Swapping residues in an antibody Fv against a Schaalia cardiffensis protein

Our target is the thiamine-binding protein domain-containing protein of Schaalia cardiffensis, possibly just one domain of it: MLLAFAVAPTTTSSAEGAVTSAVARAVKIVRESGLPYETTSMFTTIEGEWDEVMSVVKAATDAVAEVSPRVSLVMKADIRAGRSDEMHGKLERLESAIAELG

Our starting Fv, with VH and VL each numbered sequentially, is: VH: EVQLVESGGGLVQPGGSLRLSCAASGFTFDDYYMHWVRQSPGKGLEWVARILPSSGSTRYADSVKGRFTISADTSKNTAYLQMNSLRAEDTAIYYCSRSDPFSANILEYWGQGTLVTVSS VL: DIQMTQSPILLSASVGDRVTITCRASQDISDFLAWYQQRTNGSPRLLIYSASTLQSGVPSRFSGSRSGTDFTLTISSLQPEDEADYYCQQALFTLPTFGAGTKVEIK

Computed backbone of the complex, before any changes:
């Protein structure tokens, strides 16, 4: 499956250094997960089996929750049975469709 | 009653090959992760590889990547570990283990183990 | 790159004692930690998963806890059958890693 997610503190009275450290721990969890990932300005996308992806999201969320009593989590999943390498396959299909318009 | 029975261990020379089998019973084989974990006196417990038979998804430890291949035959409810280019540091008891598809790295059930000795 | 540091390496205690084993993860793994027991000549057996959840069939004298990246396995009243090696394992990442083990001996 592909999952795009963003996790952020919604309120903070914590020191700015503590917030930055918690966000860094969440980013490190994704990078160390062993799953294919891409990070944009708004979202991080990861690819894997359901349990693998959701465990990483939970751990990233927990890291932010340590410095914020309220956390915003937004997710979008693309789930297809028996498919892999979807992170790049979607881009190739889209580029092919764009080329056909021309 | 979940049962996992490993076989195929033995003595092999460095550079040699060996294939381990894990015969599974008591559960729907396709729906669970199957793992290989090895144990040696010098390194303790070391996770080796896993497969989810329903998707064919595999993962490998860096120490075995490129040399070992995990596979499954769903018609025989059996997982395999093909070990090539064996080294002395691969000497260990090899266990197969099962985990739930919602908890891939929680090793719920373990077999009795099979000994692999790599020695000249 | 996740290292699991287990202590002590060897623990000697009497029947009825409270026993505590610790495990530290080299980075944040949330509550994705498991504990295993291995008796002499036996296979590993799952005791605890998700840091504190007791596996079915495991006696209630076993418990687990988490504080940040520090995890603790506790046996509230040591029994003779608890003489074994104990291992922690991080269960978050695709490359699971184990601690080096703690041997618990009965005096």
């Amino acid at each position: 499956m592909l999952l795009a997610f963003a996790v952020a503190p919604t309120t903070t009275s914590s020191a700015e250094g503590a917030v930055t450290s918690a966000v860094a721990r969440a980013v490190k969890i994704v990078r160390e997960s062993g799953l294919p990932y891409e990070t944009t300005s708004m979202f991080t996308t990861i690819e894997g089996e359901w349990d693998e992806v959701m465990s990483v999201v939970k751990a990233a969320t927990d890291a932010v929750a340590e410095v914020s009593p309220r956390v915003s989590l937004v997710m979008k999943a693309d789930i297809r049975a028996g498919r892999s390498d979807e992170m790049h396959g979607k881009l190739e299909r889209l580029e092919s469709a764009i080329a056909e318009l021309g | 009653e979940v049962q996992l029975v490993e076989s195929g261990g033995g003595l092999v020379q460095p550079g040699g090959s060996l294939r381990l089998s894990c015969a599974a019973s008591g559960f729907t084989f396709d729906d669970y992760y199957m793992h290989w974990v090895r144990q040696s006196p010098g390194k303790g417990l070391e996770w080796v590889a896993r497969i989810l038979p329903s998707s064919g998804s595999t993962r490998y430890a860096d120490s075995v990547k490129g040399r070992f291949t995990i596979s499954a035959d769903t018609s025989k409810n059996t997982a395999y570990l093909q070990m090539n280019s064996l080294r002395a540091e691969d000497t260990a008891i090899y266990y197969c283990s099962r985990s739930d598809p919602f908890s891939a790295n929680i090793l719920e059930y373990w077999g009795q183990g099979t000994l692999v000795t790599v020695s000249s | 790159d996740i290292q699991m540091t287990q202590s002590p390496i060897l623990l000697s205690a009497s029947v009825g004692d409270r026993v505590t084993i610790t495990c530290r993860a080299s980075q944040d793994i949330s509550d994705f930690l498991a504990w295993y027991q291995q008796r002499t000549n036996g296979s590993p057996r799952l005791l605890i998963y998700s840091a504190s959840t007791l596996q079915s069939g495991v006696p209630s004298r076993f418990s687990g806890s988490r504080s940040g990246t520090d995890f603790t396995l506790t046996i509230s009243s040591l029994q003779p059958e608890d003489e074994a090696d104990y291992y922690c394992q991080q269960a978050l990442f695709t490359l699971p890693t184990f601690g080096a083990g703690t041997k618990v001996e009965i005096k």

Every structure and binding effect here is a prediction from computer-built interfaces, not a measurement.

We begin with VH p.Ala104Lys/VL p.Phe93Val, and relative to the starting baseline, predicted binding deteriorates sharply. VH Ala104 had a backbone hydrogen bond to target Asp51, while VL Phe93 lay against target Ile29, Glu32 and Ser33. The mutant cannot be placed reliably, but valine probably covers less of that helix.

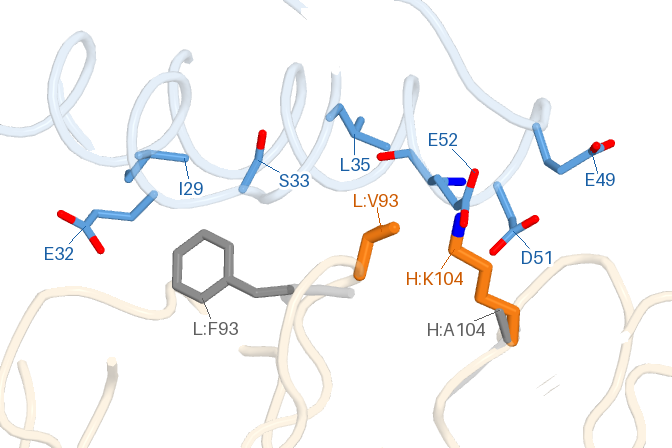
VL p.Phe93Val/VH p.Ala104Lys on the earlier pose near target Ile29, Glu32, Ser33 and Asp51, with old side chains gray, new ones orange and target residues blue. Each close-up shows one of several predicted models, with close polar atoms joined by dashes; some don't hold up in repeat predictions, and the text doesn't count them.

The model suggests that VH p.Tyr33Lys/VL p.Asp31Ala/VL p.Phe93Pro leaves affinity lower than before. This removes the VH Tyr33 hydrogen bond to target Asp51, the VL Asp31 salt bridge to target Lys58 and the VL Phe93 ring. No dependable pose emerges, and any of these losses could matter.

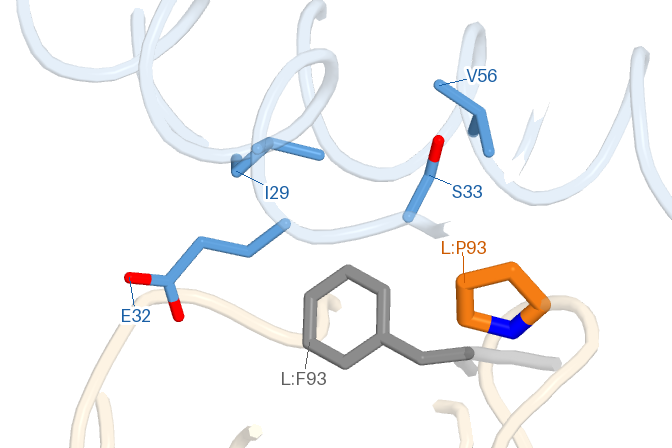
VL p.Phe93Pro with target Ile29, Glu32, Ser33 and Val56.

Next, VH p.Arg50Ser/VL p.Phe32Gly renders the modelled binder far less sticky. VH Arg50 paired with target Glu52, and VL Phe32 rested on target Ser55 and Lys58. The new pose is uncertain, but serine has no charge to offer and glycine no side chain.

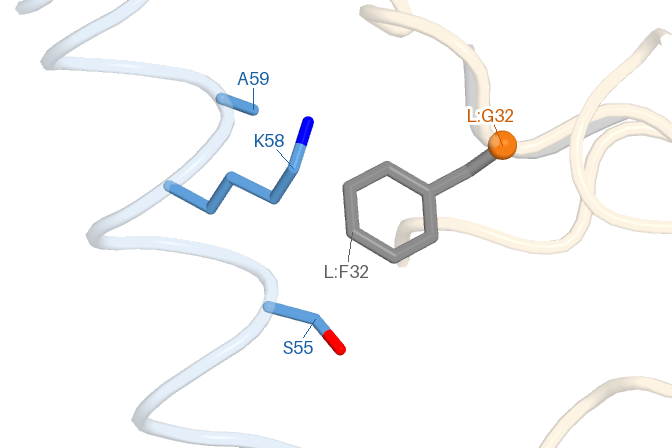
VL p.Phe32Gly on the earlier pose, beside target Ser55, Lys58 and Ala59.

As a result of VH p.Ser57Asp/VH p.Ala104Gly, much predicted affinity is lost, along with any reliable pose. VH Ser57 touched target Glu49, so aspartate may bring like charges together. Glycine could also loosen the backbone that bonded to target Asp51.

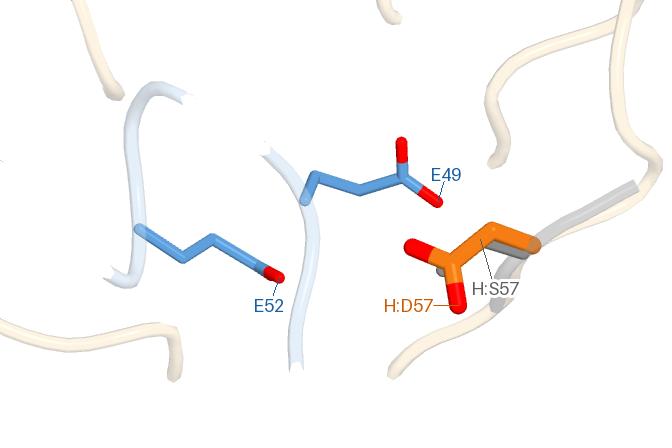
VH p.Ser57Asp on the earlier pose, near target Glu49 and Glu52.

Should we make VH p.Phe102Gly/VL p.Thr94Val, recognition is expected to improve. In CDR-H3, position 102 trades contact with target Trp50 for a backbone hydrogen bond to target Asp51, while VH Ala104 loses its own. In CDR-L3, valine gives up threonine's side-chain bond to target Ser33 but keeps the backbone one, stays against target Gly34 and Leu35, and reaches target Glu52. Either swap could be responsible, and both enter the baseline.

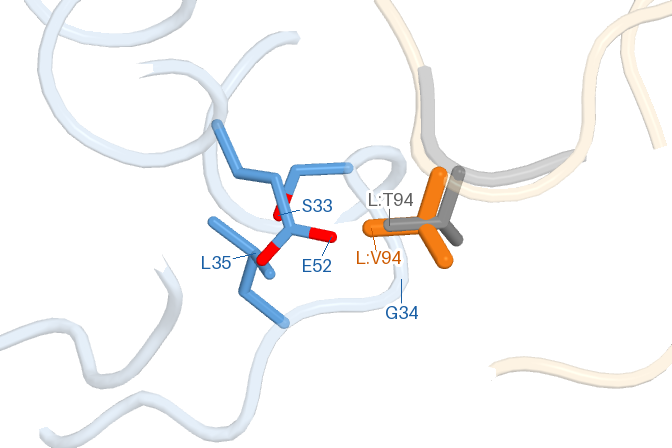
VL p.Thr94Val with target Ser33, Gly34, Leu35 and Glu52.

If VL p.Phe32Asp/VL p.Val94Leu goes ahead, the baseline is predicted to be much the better binder. The mutant has no trustworthy pose. Aspartate might seem a partner for target Lys58, but it sacrifices the ring lying there, and leucine may fit poorly beside target Leu35.

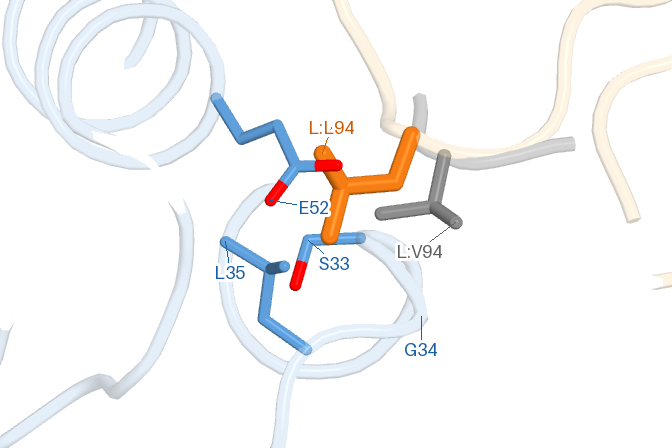
VL p.Val94Leu on the earlier pose, near target Ser33, Gly34, Leu35 and Glu52.

For VH p.Tyr33Val/VH p.Gly102Leu/VL p.Leu92Thr, predicted binding deteriorates steeply. Both VH positions hydrogen-bonded to target Asp51, and VL Leu92 sat against target Ser55 and Ala59. We have no firm pose, though losing tyrosine's hydroxyl and shortening the leucine are plausible costs.

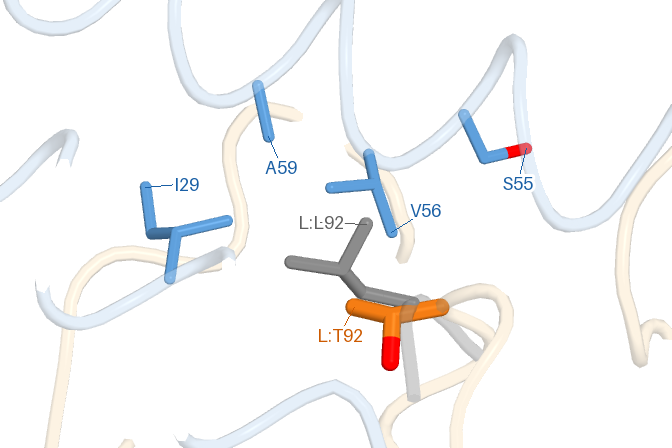
VL p.Leu92Thr on the earlier pose, with target Ile29, Ser55, Val56 and Ala59.

The model suggests that VH p.Pro101Arg/VH p.Gly102Phe leaves affinity about where it was. Arginine, like proline, only grazes target Asp51. The restored phenylalanine finds target Trp50 again, and the backbone bond to target Asp51 moves back to VH Ala104. The loop seems to have comparable alternatives, so we keep the baseline.

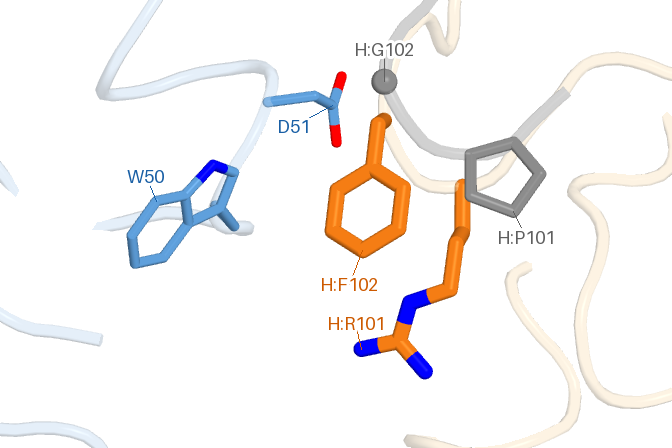
VH p.Pro101Arg/VH p.Gly102Phe with target Trp50 and Asp51.

Now VH p.Pro101Lys/VL p.Asp28Ile renders the modelled binder scarcely more or less sticky. Lysine also just brushes target Asp51. VL Ile28 loses the salt bridge to target Arg25, but removes a like charge near target Glu66 and contacts target Ile29 and Ala63. These effects may cancel, and the baseline stands.

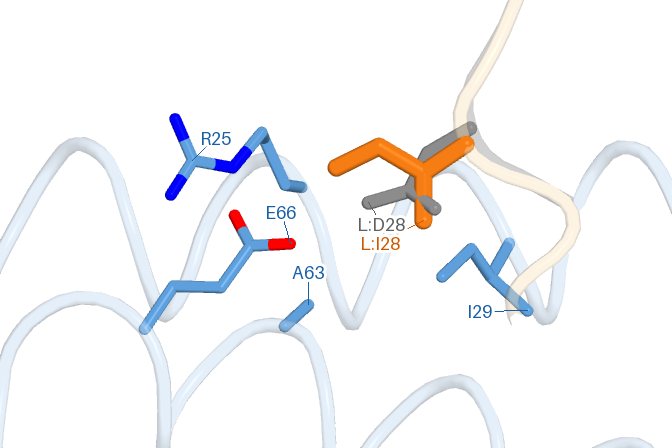
VL p.Asp28Ile among target Arg25, Ile29, Ala63 and Glu66.

As a result of VL p.Phe32Ala/VL p.Val94Leu, predicted affinity is lost. Alanine no longer reaches target Ser55 or Lys58. Leucine keeps the backbone bond to target Ser33 but lets go of target Leu35 and Glu52. The drop is milder than with the earlier VL Asp32/Leu94 pair, suggesting that aspartate costs something beyond the missing ring.

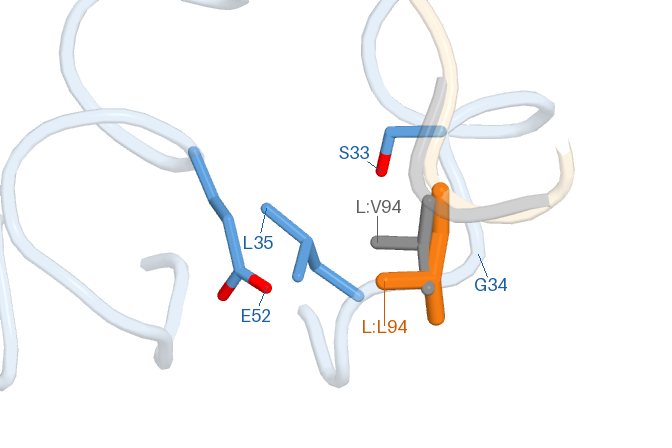
VL p.Val94Leu with target Ser33, Gly34, Leu35 and Glu52.

Should we make VH p.Ala104Phe/VL p.Phe32Ala/VL p.Val94Leu, recognition is expected to deteriorate. VH Phe104 lies against target Asp51 and Glu52, where alanine hardly made contact. But the VL swaps shed the same contacts as before, and the added ring apparently cannot compensate.

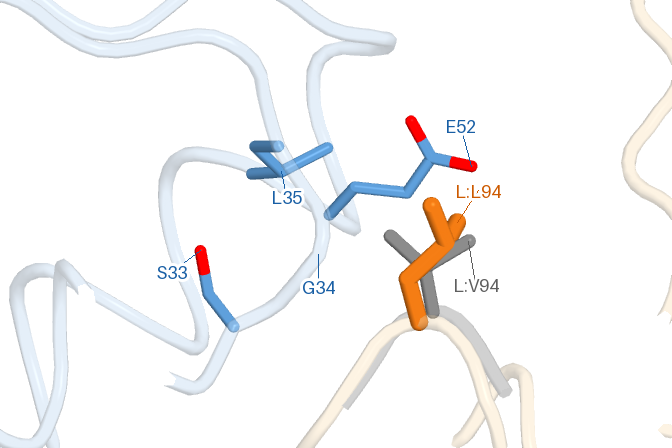
VL p.Val94Leu in this triple mutant, beside target Ser33, Gly34, Leu35 and Glu52.

If VH p.Pro101Glu/VH p.Ile106Val goes ahead, the baseline is predicted to be outperformed. Neither new side chain holds a steady contact. VH Leu52 regains target Glu49, while VH Tyr33 and Gly102 lose their hydrogen bonds to target Asp51. The contacts do not explain this gain, but we carry both swaps forward.

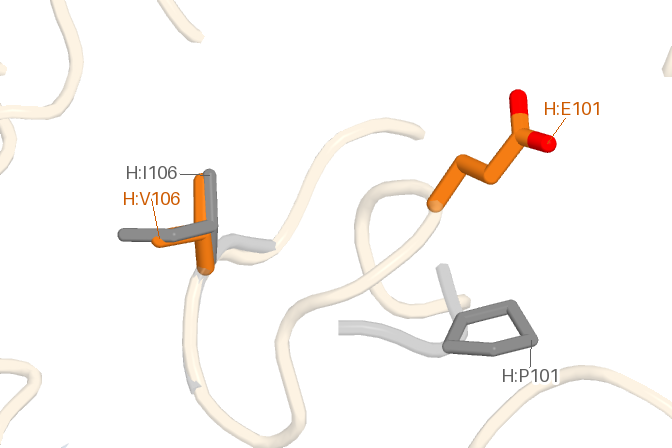
VH p.Pro101Glu/VH p.Ile106Val, with the old binder laid onto the new pose and no target residue close enough to draw.

For VH p.Arg50Asp/VL p.Gln27Asn/VL p.Ser30Pro, predicted binding falls heavily, leaving no credible pose. Aspartate reverses the charge that paired with target Glu52. In CDR-L1, asparagine shortens the side chain touching target Lys28 and Glu32, and proline lacks the hydroxyl serine could offer target Asp62.

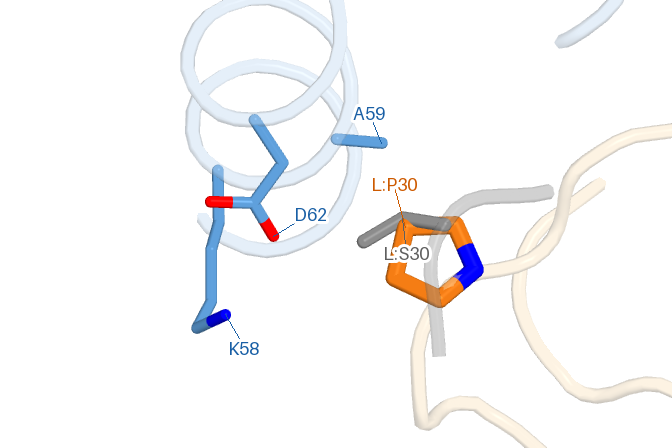
VL p.Ser30Pro with target Lys58, Ala59 and Asp62.

The model suggests that VH p.Tyr33Glu/VH p.Arg50His leaves affinity far lower than before. The pose is unresolved, but glutamate would face target Glu49 and Asp51, where tyrosine lay. Histidine, shorter and mostly neutral, probably cannot replace arginine's salt bridge to target Glu52.

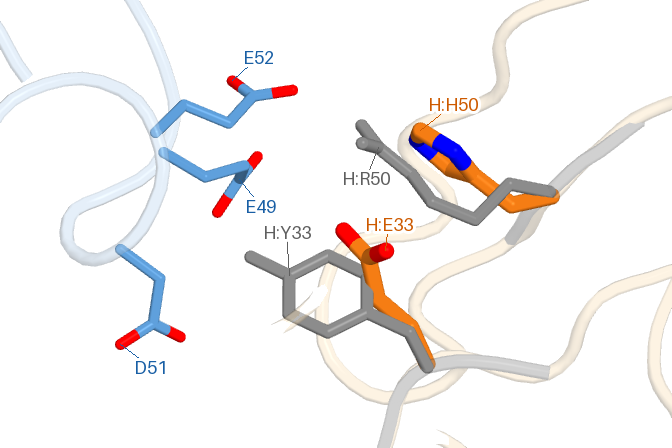
VH p.Tyr33Glu/VH p.Arg50His on the earlier pose, near target Glu49, Asp51 and Glu52.

Then VH p.Ser103Tyr/VL p.Leu92Ile renders the modelled binder much less sticky. Tyrosine, like serine, only skims target Asp51. Isoleucine gains a backbone hydrogen bond to target Ser55 but loses target Val56, and VL Gln27 and Asp28 give up some contact with the target. A shifted fit is possible, though these changes hardly explain so large a fall.

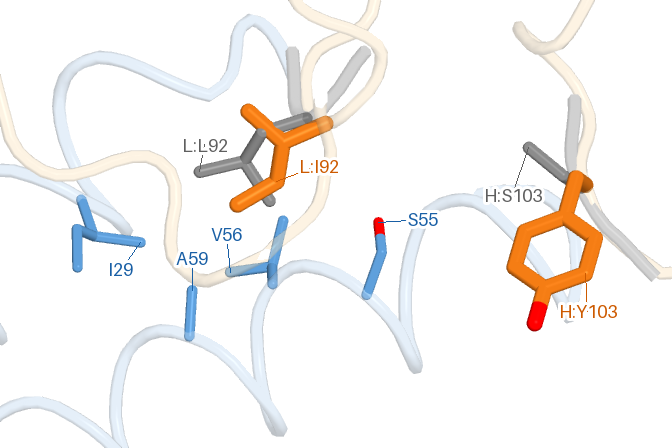
VL p.Leu92Ile/VH p.Ser103Tyr, shown with target Ile29, Ser55, Val56 and Ala59.

As a result of VH p.Ser57Gln/VL p.Phe32Asp, a great deal of predicted affinity is lost, and no pose is convincing. VH Ser57 hydrogen-bonded to target Glu49, where glutamine may be too long. VL Asp32 again removes the ring, which in this baseline covers target Ser55, Lys58 and Ala59.

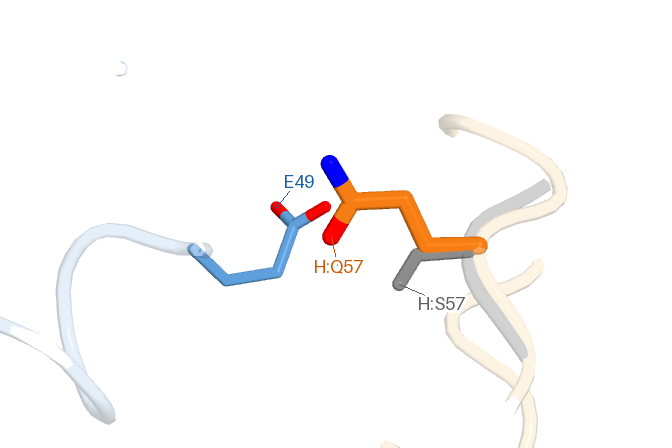
VH p.Ser57Gln on the earlier pose, beside target Glu49.

Should we make VH p.Leu52Glu/VH p.Ser55Gln/VL p.Asp31Gly, recognition is expected to deteriorate greatly. VH Glu52 hardly meets target Glu49, perhaps through repulsion, and VH Gln55 loses serine's hydrogen bond to that residue, merely brushing target Gly82. VL Gly31 removes a like charge near target Asp62, but also the salt bridge to target Lys58.

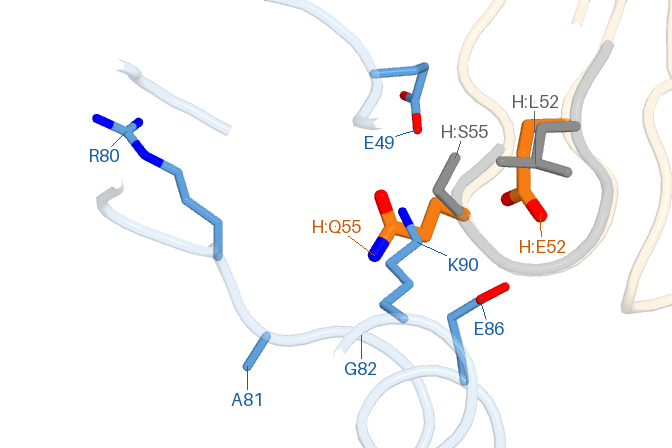
VH p.Ser55Gln/VH p.Leu52Glu, with the old binder laid onto the new pose and target Glu49 and Gly82 among the residues drawn.

If VH p.Ala104Phe/VL p.Thr53Ser/VL p.Leu95Arg goes ahead, the baseline is predicted to be outperformed. VH Phe104 again settles on target Asp51 and Glu52, this time with VL Phe32 and Val94 intact, and VH Tyr33 recovers its hydrogen bond to target Asp51. Neither VL position has a steady target contact before or after. The ring is the most visible explanation, though it is not tested alone, and we keep all three swaps.

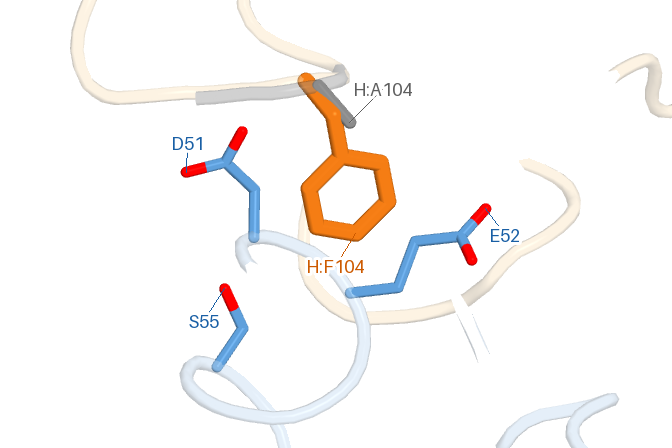
VH p.Ala104Phe with target Asp51, Glu52 and Ser55.

That mutant is our best design overall, with a confidently modelled interface and predicted binding far better than at the start. It carries VH Glu101, Gly102, Phe104 and Val106, and VL Ser53, Val94 and Arg95: VH: EVQLVESGGGLVQPGGSLRLSCAASGFTFDDYYMHWVRQSPGKGLEWVARILPSSGSTRYADSVKGRFTISADTSKNTAYLQMNSLRAEDTAIYYCSRSDEGSFNVLEYWGQGTLVTVSS VL: DIQMTQSPILLSASVGDRVTITCRASQDISDFLAWYQQRTNGSPRLLIYSASSLQSGVPSRFSGSRSGTDFTLTISSLQPEDEADYYCQQALFVRPTFGAGTKVEIK

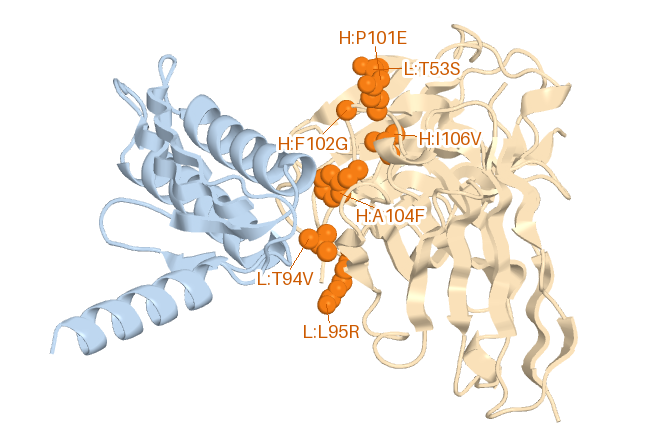
The whole final complex, with the target pale blue, the binder pale orange and side chains that differ from the start as orange spheres.

So what does this target want? Because the swaps come in groups, these preferences are inferences. At the target's acidic Glu49, Asp51 and Glu52, the predictions favor arginines at VH 50 and 59 for salt bridges, small hydroxyl side chains at VH 55 and 57, tyrosine at VH 33 and probably phenylalanine at VH 104.

Along the target's helices and the adjoining loop, they favor VL Phe32 over Ser55 and Lys58, VL Leu92 against Ser55 and Ala59, VL Phe93 over Ile29, Glu32 and Ser33, and a compact VL Val94 beside Gly34 and Leu35, its backbone bonded to Ser33. VL Ser30 and Arg66 supply polar partners for target Asp62 and Glu66. VH 101, VH 102 and VL 28 appear more tolerant.

The predictions argue against shrinking the VL aromatics, removing the charge of VH Arg50, lengthening the VH serines or VL Val94, and placing acids at VH 33, 50, 52 or 57 or at VL 32.